Mutating a minibinder against a bacterial fibronectin type III domain, one candidate at a time

The target is a fibronectin type III domain-containing protein from a Saprospiraceae bacterium.

Target sequence: MKQFIIILLCSMHLNAWSIDPPKNVTAVEVTTTTALIIWDEVDQYCNYLLRYRIRISPGVYAEWEPWQNYNGGQFNSHLFENLEPATFYQYEIFTSIRKENSQIVTNWFETK
Starting binder, the first baseline: DEQDEEEEERDAQEFLRLFHDLFQAIQGNNSAQQRALNRAFKAKAQALLQRIRAATGDRGARRQITRELRELYEEYLRAVAQ

This is the structural model for those sequences.
């Protein structure tokens, strides 16, 4: 079983040439009107695209705000501003290099 | 109480504004000569972010860390200005 797992992990690394999504994406220092999104730093210049929307109720969402294109090869954070207090937000982020996009990471936060 | 929560909110927003402003200034400064400077200041700011996150509930420490970030931002602006 351990040998089979090692072979499987090696097979997954053969596909490592595809773009990895941002890792450990989370919201920190959330206030009534702001949220700082952070993720792991990478050694490669890339763009990050982020967007957010309000969750009105479970399963019901406002329209997405437009994608924000962030050339963040040296940067691993983004500040959402002008948010509504006491409001649940969903956000999405992915990495983009030369027209190739990673999988989308989805997460949530609630303003104070 | 409500006053304490409002002060904590203002303090957190000040830190986040300074952090954002510093990173925006670094992003706007793409000269090859200043890449090492920018990397050093980014690393220092990220260390301050880690410190303030570890200081949750300690308003004195969080205020001190915010002062350090303000000083760092002002130092950066001086380093890249005439």
């Amino acid at each position: 079983m351990k040998q089979f797992i090692i072979i499987l992990l090696c097979s997954m690394h053969l596909n490592a040439w595809s773009i990895d999504p941002p890792k450990n994406v989370t919201a920190v220092e959330v206030t009534t009107t702001t949220a700082l999104i952070i993720w792991d730093e990478v050694d490669q210049y890339c763009n990050y695209l982020l967007r957010y929307r309000i969750r009105i109720s479970p399963g019901v969402y406002a329209e997405w705000e437009p994608w924000q294109n962030y050339n963040g090869g040296q940067f691993n954070s983004h500040l959402f501003e002008n948010l509504e207090p006491a409001t649940f937000y969903q956000y999405e982020i992915f990495t983009s290099i030369r027209k190739e996009n990673s999988q989308i990471v989805t997460n949530w936060f609630e303003t104070k | 109480d409500e006053q304490d929560e409002e002060e904590e909110e203002r303090d957190a927003q000040e830190f986040l504004r300074l952090f954002h402003d510093l990173f925006q200034a670094i992003q706007g400064n793409n000269s090859a000569q200043q890449r090492a400077l920018n990397r050093a200041f980014k690393a220092k700011a990220q260390a301050l972010l880690q410190r303030i996150r570890a200081a949750t509930g300690d308003r004195g420490a969080r205020r001190q860390i915010t002062r350090e970030l303000r000083e760092l931002y002002e130092e950066y602006l001086r380093a890249v200005a005439q």

Nothing here was measured: the structures are computed, and each reported effect rests on how a structure prediction model scored the interface.

The first candidate had two mutations, E to T at position 9 in helix 1 and R to M at position 53 in helix 2. E9 packed on the target's T31 and T32 and hydrogen-bonded to T32, backbone included, while R53 lay against the target's V28. With both changes made, the binder was predicted to bind the target worse, so the baseline stayed. The model could not place this candidate confidently, so there are no new contacts to read. Both mutations remove a charge, which may have hurt, but the pair can't be separated.

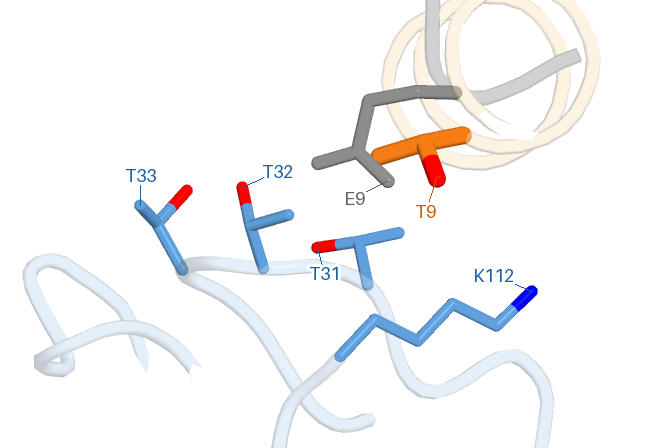
Close-up of E to T at position 9, laid onto the earlier design's pose, with the old side chain gray, the new one orange and the target's T31, T32, T33 and K112 blue. Dashes in these pictures mark polar contacts in a single prediction; a bond that most other predictions lack is treated as absent in the text.

Next came F to L at position 19, in helix 1, where the F ring packed on the target's L36. Variant F19L, scored against the target: a predicted loss in affinity. The baseline was kept. Again the model settled on no reliable placement. L is still greasy but smaller and not aromatic, so it may have covered L36 less well in this version of the binder.

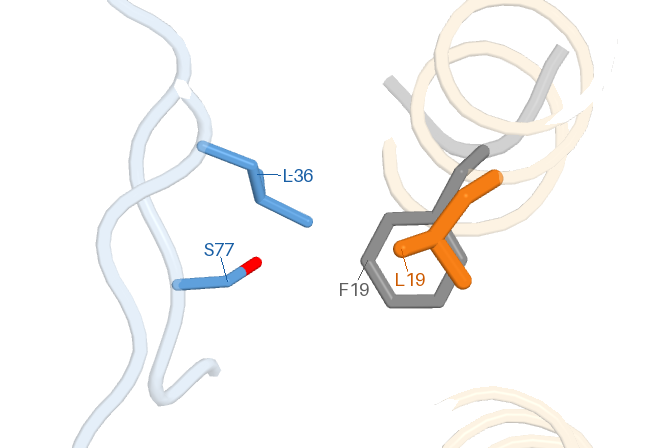
Close-up of F to L at position 19, with the target's L36 and S77.

The third candidate combined H to A at position 20 in helix 1 with R to K at position 53 in helix 2. H20 packed on the target's L79, and R53 on its V28. This double variant was predicted to lose affinity, and it was not carried forward. Its pose was too uncertain to give contacts. K keeps the positive charge, while A gives up most of the side chain at 20, so lost packing on L79 is one possible reason. The test doesn't isolate it.

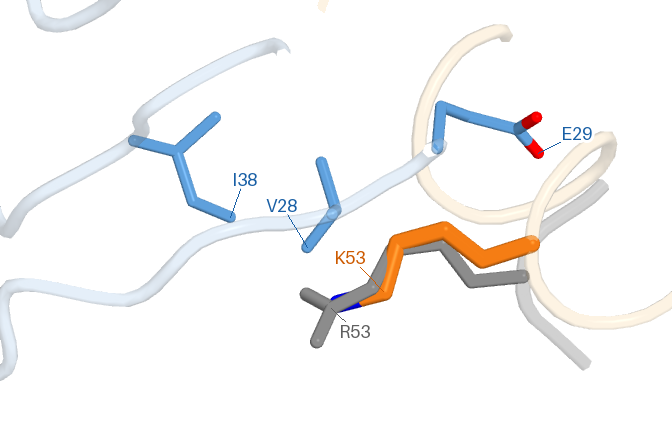
Close-up of R to K at position 53, with the target's V28, E29 and I38.

Then I to V at position 26, near the end of helix 1, where I26 packed on the ring of the target's F75. Assuming the binder acquires this mutation, the complex was predicted to be about as stable as before, and the baseline didn't change. V26 no longer held a steady contact with the target. V is only slightly smaller than I, and the original touch on F75 may simply have contributed little.

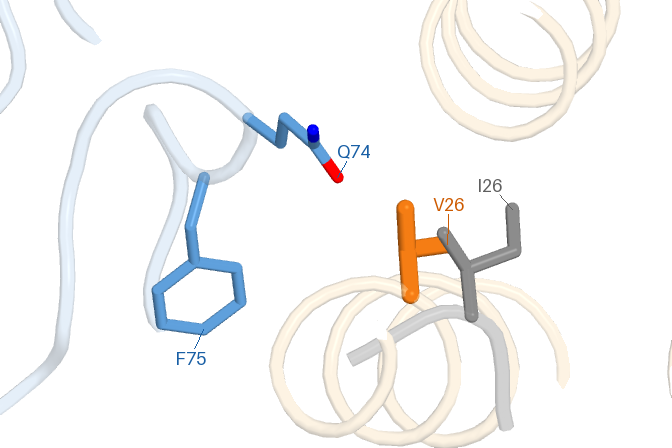
Close-up of I to V at position 26, with the target's Q74 and F75.

The fifth candidate paired N to A at position 30, in the loop after helix 1, with Q to Y at position 46 in helix 2. N30 had no steady contact with the target, while Q46 hydrogen-bonded to the target's N76. Tagged N30A plus Q46Y, the binder was now predicted to bind the target far more readily, and it became the new baseline. A30 packed on the target's G73 and Q74, and Y46 kept the bond to N76. Elsewhere, F23 gained packing on S77 and R53 took over the salt bridge to E29 from R62, while L49 came off L36. Small, nonpolar A may sit more easily against G73 than polar N did, but the two mutations share the credit.

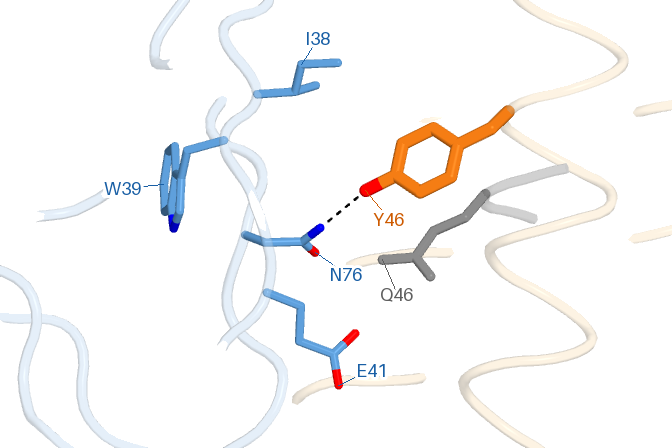
Close-up of Q to Y at position 46, with the target's I38, W39, E41 and N76.

From there, Q to A at position 27, in helix 1. Q27 packed on the target's F75. With this one change, the binder was predicted to bind the target better, and the baseline moved on to include it. A27 still packed on F75, E9 added a hydrogen bond to T31, and R35 now packed on D43. Since this mutation was made alone, the gain belongs to it. A small nonpolar side chain may suit the aromatic ring better than a longer polar one.

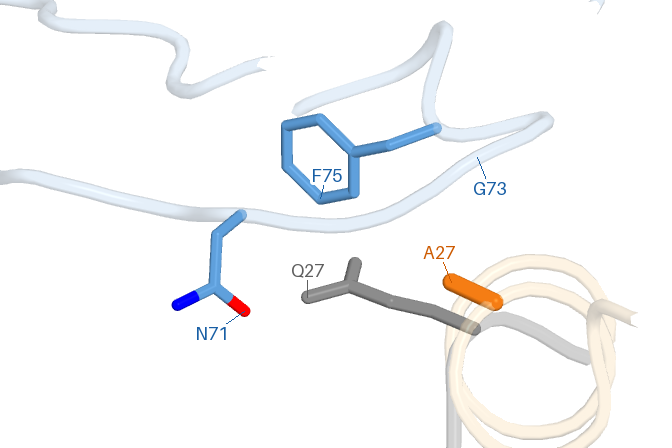
Close-up of Q to A at position 27, with the target's N71, G73 and F75.

The next candidate had E to D at position 9 in helix 1 and I to M at position 52 in helix 2. E9 packed on and hydrogen-bonded to the target's T31 and T32, and also bonded to the backbone of T32. I52 had no steady contact with the target. Variant E9D plus I52M, scored against the target: a predicted gain in affinity, and a new baseline. D9 kept both kinds of hydrogen bond to T32 and let go of T31, while M52 stayed clear of the target. The shorter acid may hold T32 more tidily, though M52 could have contributed in some way the contacts don't show.

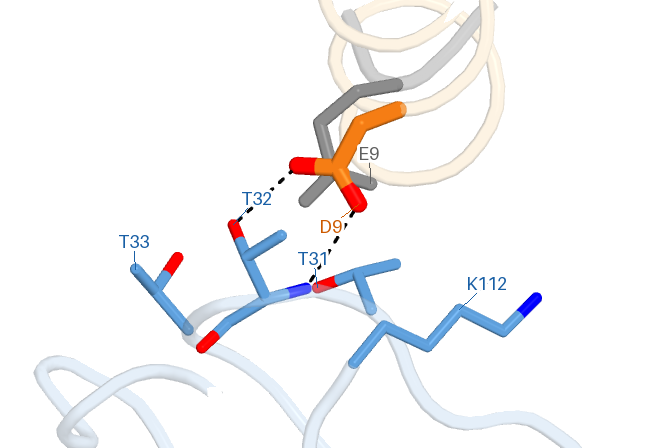
Close-up of E to D at position 9, with the target's T31, T32, T33 and K112.

Then F to L at position 23 in helix 1, together with Y to W at position 46 in helix 2. F23 packed on the target's N76 and S77; Y46 packed on I38 and hydrogen-bonded to N76. This variant was predicted to lose affinity, so the baseline stood. L23 made only light contact with F75 and S77. W46 packed on I38 and N76, but without the hydrogen bond. D9, L16 and L49 each picked up some packing, while F19 left I38 and A30 left G73 and Q74. The missing bond to N76 may be part of the cost, but the two mutations can't be told apart.

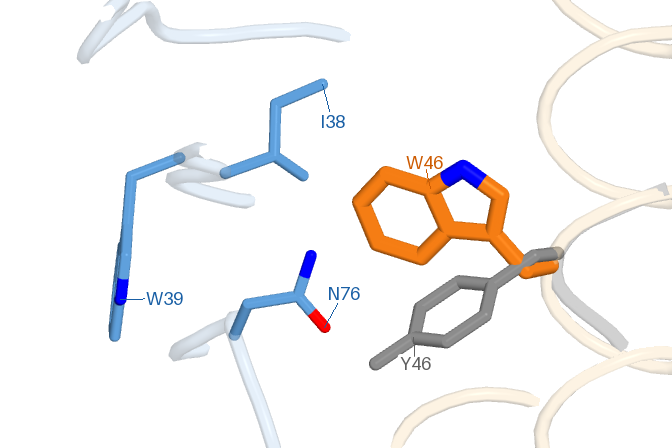
Close-up of Y to W at position 46, with the old binder laid onto the new pose and the target's I38, W39 and N76.

A single mutation followed: R to E at position 35, in helix 2. R35 packed on the target's D43 and formed a salt bridge with it. Assuming the binder acquires R35E, the complex was predicted to be less stable, and the baseline remained. E35 had no steady contact with the target, and A30 came off G73. The likely reason is charge: an acid facing D43 should be repelled where R was attracted.

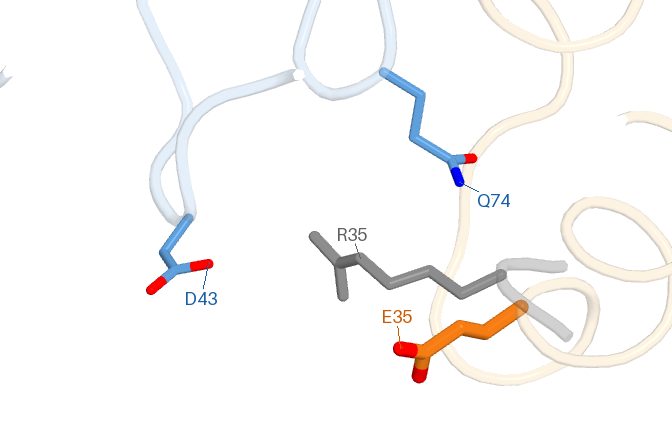
Close-up of R to E at position 35, with the target's D43 and Q74.

The same patch came up again with R to A at position 35 and R to Y at position 39, both in helix 2. R35 had its packing and salt bridge with the target's D43, and R39 had salt bridges with E41 and D43. Tagged R35A plus R39Y, the binder was predicted to bind the target less readily, and it was dropped. Neither A35 nor Y39 held a steady contact, and A30 again lost G73. Neither replacement carries a positive charge to answer those two acids, which probably matters, though the shares are unknown.

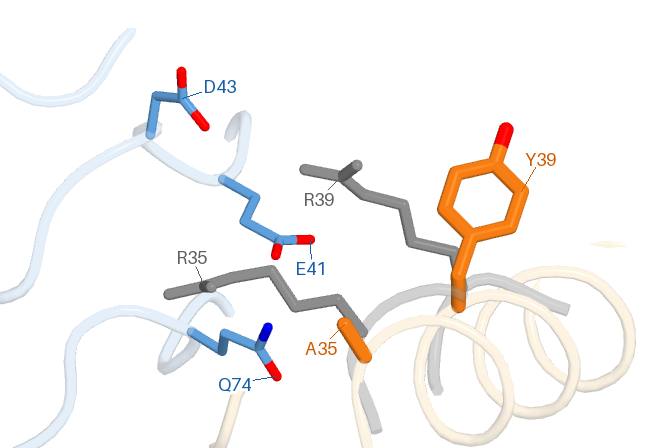
Close-up of R to Y at position 39 and R to A at position 35, with the target's E41, D43 and Q74.

Still in helix 2, the next candidate had K to Y at position 42. K42 formed a salt bridge with the target's E41 and hydrogen bonds to the backbone of Q74 and to N76. If this mutation is made, the model expects the binder to bind the target far worse, so the baseline held. No trustworthy placement came out, so the new contacts are unknown. Y has no positive charge to pair with E41, which probably explains at least part of the drop.

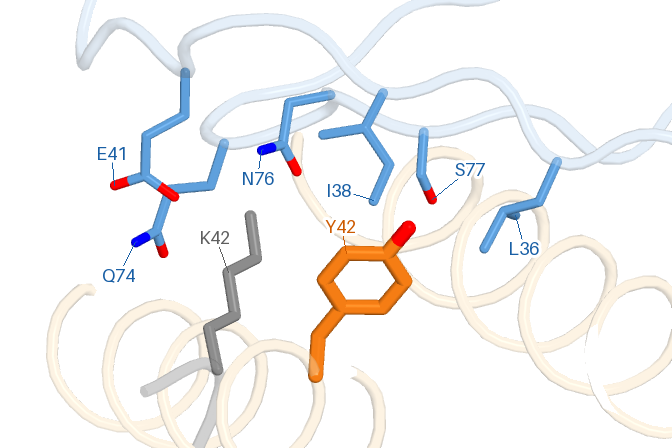
Close-up of K to Y at position 42, laid onto the earlier design's pose, with the target's L36, I38, E41, Q74, N76 and S77.

Back in helix 1, two neighbours changed at once: A to F at position 12 and Q to E at position 13. A12 lightly brushed the target's T31, while Q13 packed on T31 and hydrogen-bonded to T33. Variant A12F plus Q13E, scored against the target: a large predicted loss in affinity. The baseline was unchanged. The model had no confidence in any arrangement of this complex. A bulky ring where small A sat close to the target may not fit, but the charge added at 13 is just as much a suspect.

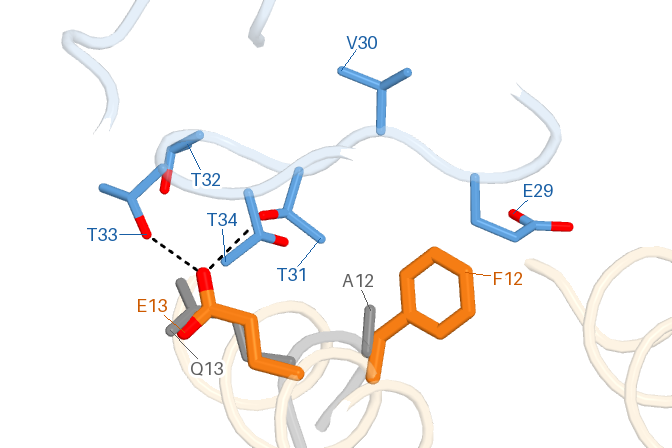
Close-up of Q to E at position 13 and A to F at position 12, with the target's E29, V30, T31, T32, T33 and T34.

Position 53 in helix 2 was then tested alone, R to Q. By this stage R53 formed a salt bridge with the target's E29. The R53Q variant was predicted to lose a great deal of affinity, and it was not kept. Q53 only grazed A27, V28 and E29 of the target. R62, in helix 3, picked up a salt bridge with E29, and F19 lost I38. Neutral Q can't replace the charge pairing, and R62 stepping in evidently didn't make up for it in the prediction.

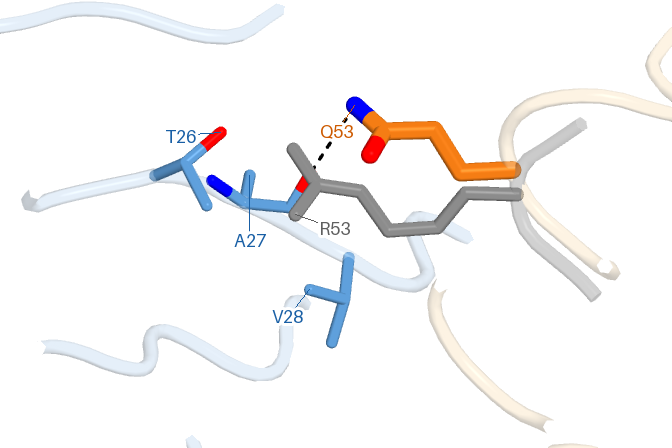
Close-up of R to Q at position 53, with the old binder laid onto the new pose and the target's T26, A27 and V28.

The next pair was D to S at position 9 in helix 1 and R to D at position 35 in helix 2. D9 packed on the target's T32 and hydrogen-bonded to both its side chain and its backbone; R35 had its packing and salt bridge with D43. Assuming the binder acquires both, the complex was predicted to be far less stable, leaving the baseline as it was. S9 kept one hydrogen bond to T32, and D35 found one to Q74, but R39 lost its salt bridge with D43. Placing another acid near D43 is a plausible cause, with the change at 9 possibly adding to it.

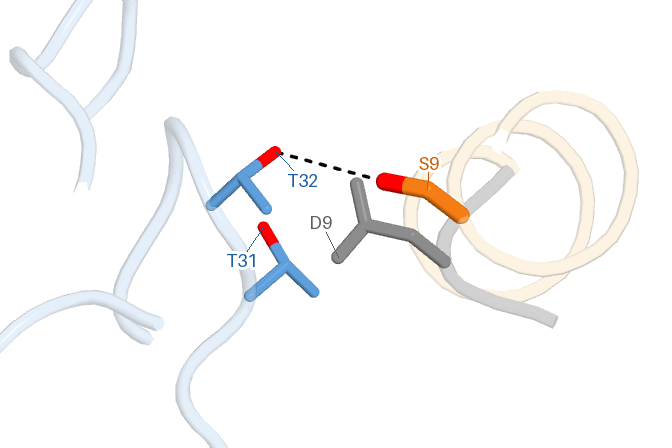
Close-up of D to S at position 9, with the target's T31 and T32.

Then came L to V at position 16 in helix 1 and Q to A at position 50 in helix 2. L16 packed on the target's E29 and L36; Q50 had no steady contact. Tagged L16V plus Q50A, the binder was now predicted to bind the target more readily, and it became the baseline. V16 packed on E29, L36 and also L79, while A50 still touched nothing on the target. Q13 gained a hydrogen bond to T32, and F19 and Y46 both let go of I38. V is smaller yet still hydrophobic, which may suit this greasy spot, but a contribution from A50 can't be excluded.

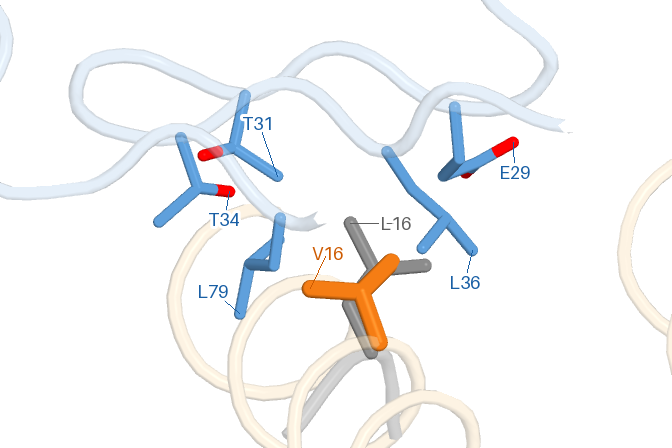
Close-up of L to V at position 16, with the target's E29, T31, T34, L36 and L79.

F to L at position 19 returned on this newer baseline, now with F to H at position 41 in helix 2. F19 packed on the target's L36, and F41 had no steady contact. With both made, the binder was predicted to bind about equally well, so the baseline stayed. L19 still packed on L36 and H41 stayed off the target. H20 gained packing on L36 and a hydrogen bond to S77, and Q13 gained packing on T34 but lost its bond to T32. A30 lost G73 and Q74. L remains hydrophobic, which may be enough here, although F41H could be masking a small effect.

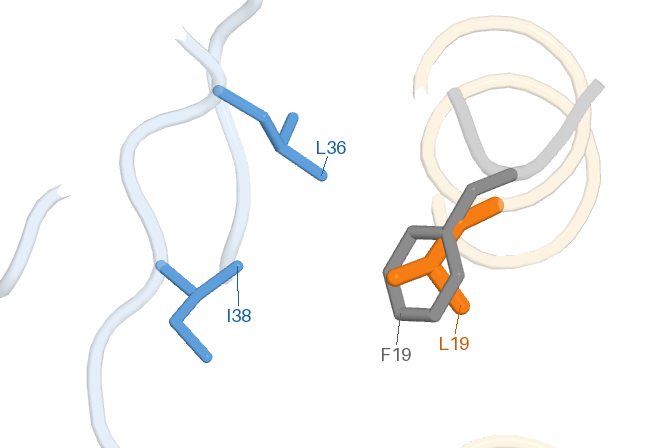
Close-up of F to L at position 19, with the target's L36 and I38.

The following candidate had D to E at position 4 in helix 1 and Y to S at position 73 in helix 3, neither of which had steady contact with the target. Variant D4E plus Y73S, scored against the target: a large predicted loss in affinity, and no change of baseline. E4 and S73 didn't touch the target either. Q24 gained packing on F75, A30 lost G73 and Q74, and R35 lost its salt bridge with D43. Those losses go along with the drop, but the contacts don't explain why these two mutations would cause them.

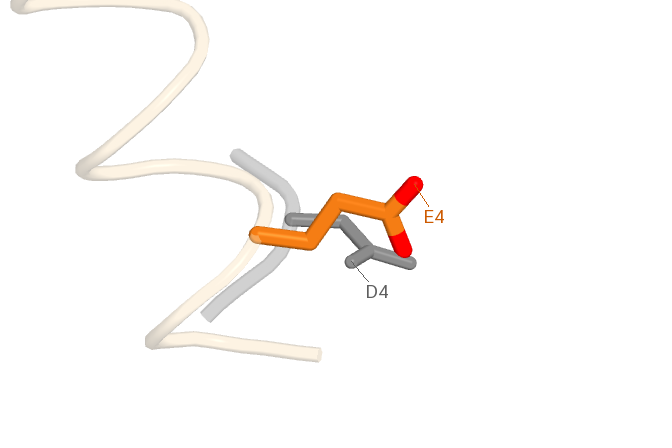
Close-up of D to E at position 4, where no target residue is close enough to be drawn.

Next, A to R at position 30 in the loop and R to K at position 39 in helix 2. A30 packed on the target's G73 and Q74; R39 packed on E41 and had salt bridges with E41 and D43. This variant was predicted to keep its affinity, more or less, and the baseline was retained. R30 packed on Y45 and G72 and hydrogen-bonded to the backbone of G72, while K39 only lightly touched D43. H20 and Q24 gained packing, Q13 lost its bond to T32, and N38 lost Q74. The new contacts at 30 may have offset what was lost elsewhere.

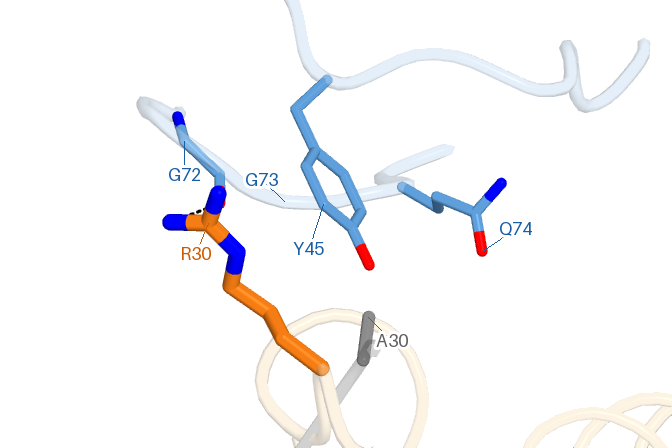
Close-up of A to R at position 30, with the target's Y45, G72, G73 and Q74.

The last candidate had Q to N at position 13 in helix 1 and Y to F at position 46 in helix 2. Q13 packed on the target's T31 and hydrogen-bonded to T32 and T33; Y46 hydrogen-bonded to N76. Assuming the binder acquires both, the complex was predicted to be far less stable, so the baseline stood. N13 still packed on T31 but bonded to T31 and T34 instead, and F46 only skimmed E41 and N76. F23 lost S77, and A30 lost G73 and Q74. F has no hydroxyl, so it can't make the bond to N76, though the change at 13 may share the blame.

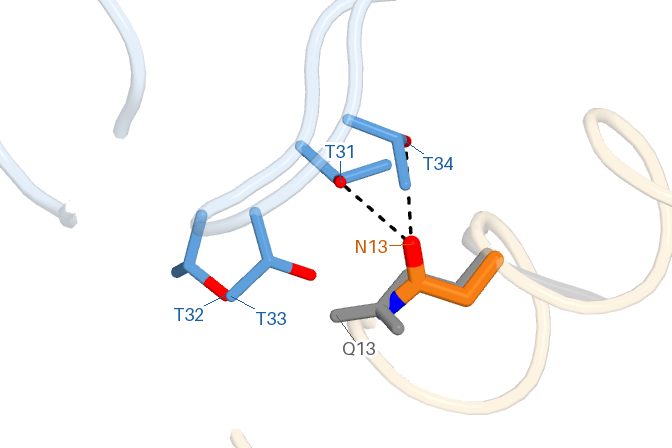
Close-up of Q to N at position 13, with the target's T31, T32, T33 and T34.

That leaves the baseline set by L16V plus Q50A as the overall best, predicted to bind far better than the start. It carries E9D, L16V, Q27A, N30A, Q46Y, Q50A and I52M.

Final binder: DEQDEEEEDRDAQEFVRLFHDLFQAIAGNASAQQRALNRAFKAKAYALLARMRAATGDRGARRQITRELRELYEEYLRAVAQ

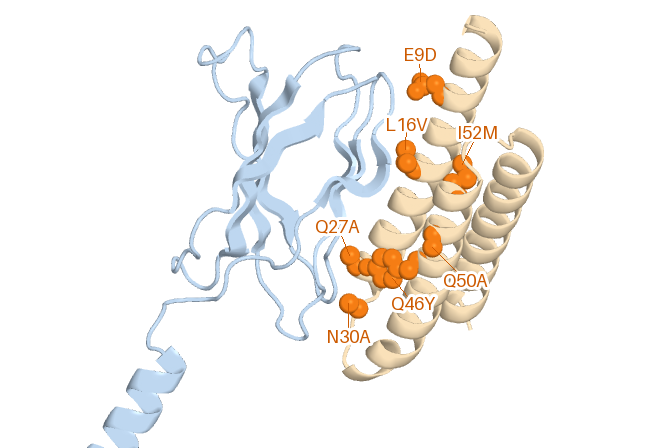
The whole final complex, with the target pale blue, the binder pale orange and the side chains that differ from the start shown as orange spheres.

So what does this target want from a binder? The predictions favor positive charge along helix 2, facing the target's acids. R35 answers D43, R39 answers E41 and D43, and K42 answers E41. An acid at 35 or Y at 42 was costly on its own, so avoid both. K at 39 was tolerated, but only alongside A30R. Keep R at 53: Q alone was costly there, and K and M also fared worse, each in a pair.

On helix 1, the predictions favor a short acid at 9 for T32, and Q at 13 among the threonines, though every test of these two came with a partner. Positions 16, 19 and 23 want hydrophobic side chains. V looks good at 16, F is the safer choice at 19 because L gave mixed results, and F at 23 has only been challenged in a pair. Small A at 27 is the clearest single gain, against F75.

In the loop, A at 30 works well beside G73 and Q74, but R may do as well. At 46, Y is favored: it can bond to N76, and both W and F came out worse in pairs. Finally, don't assume that residues away from the interface are free to change, as D4E plus Y73S shows.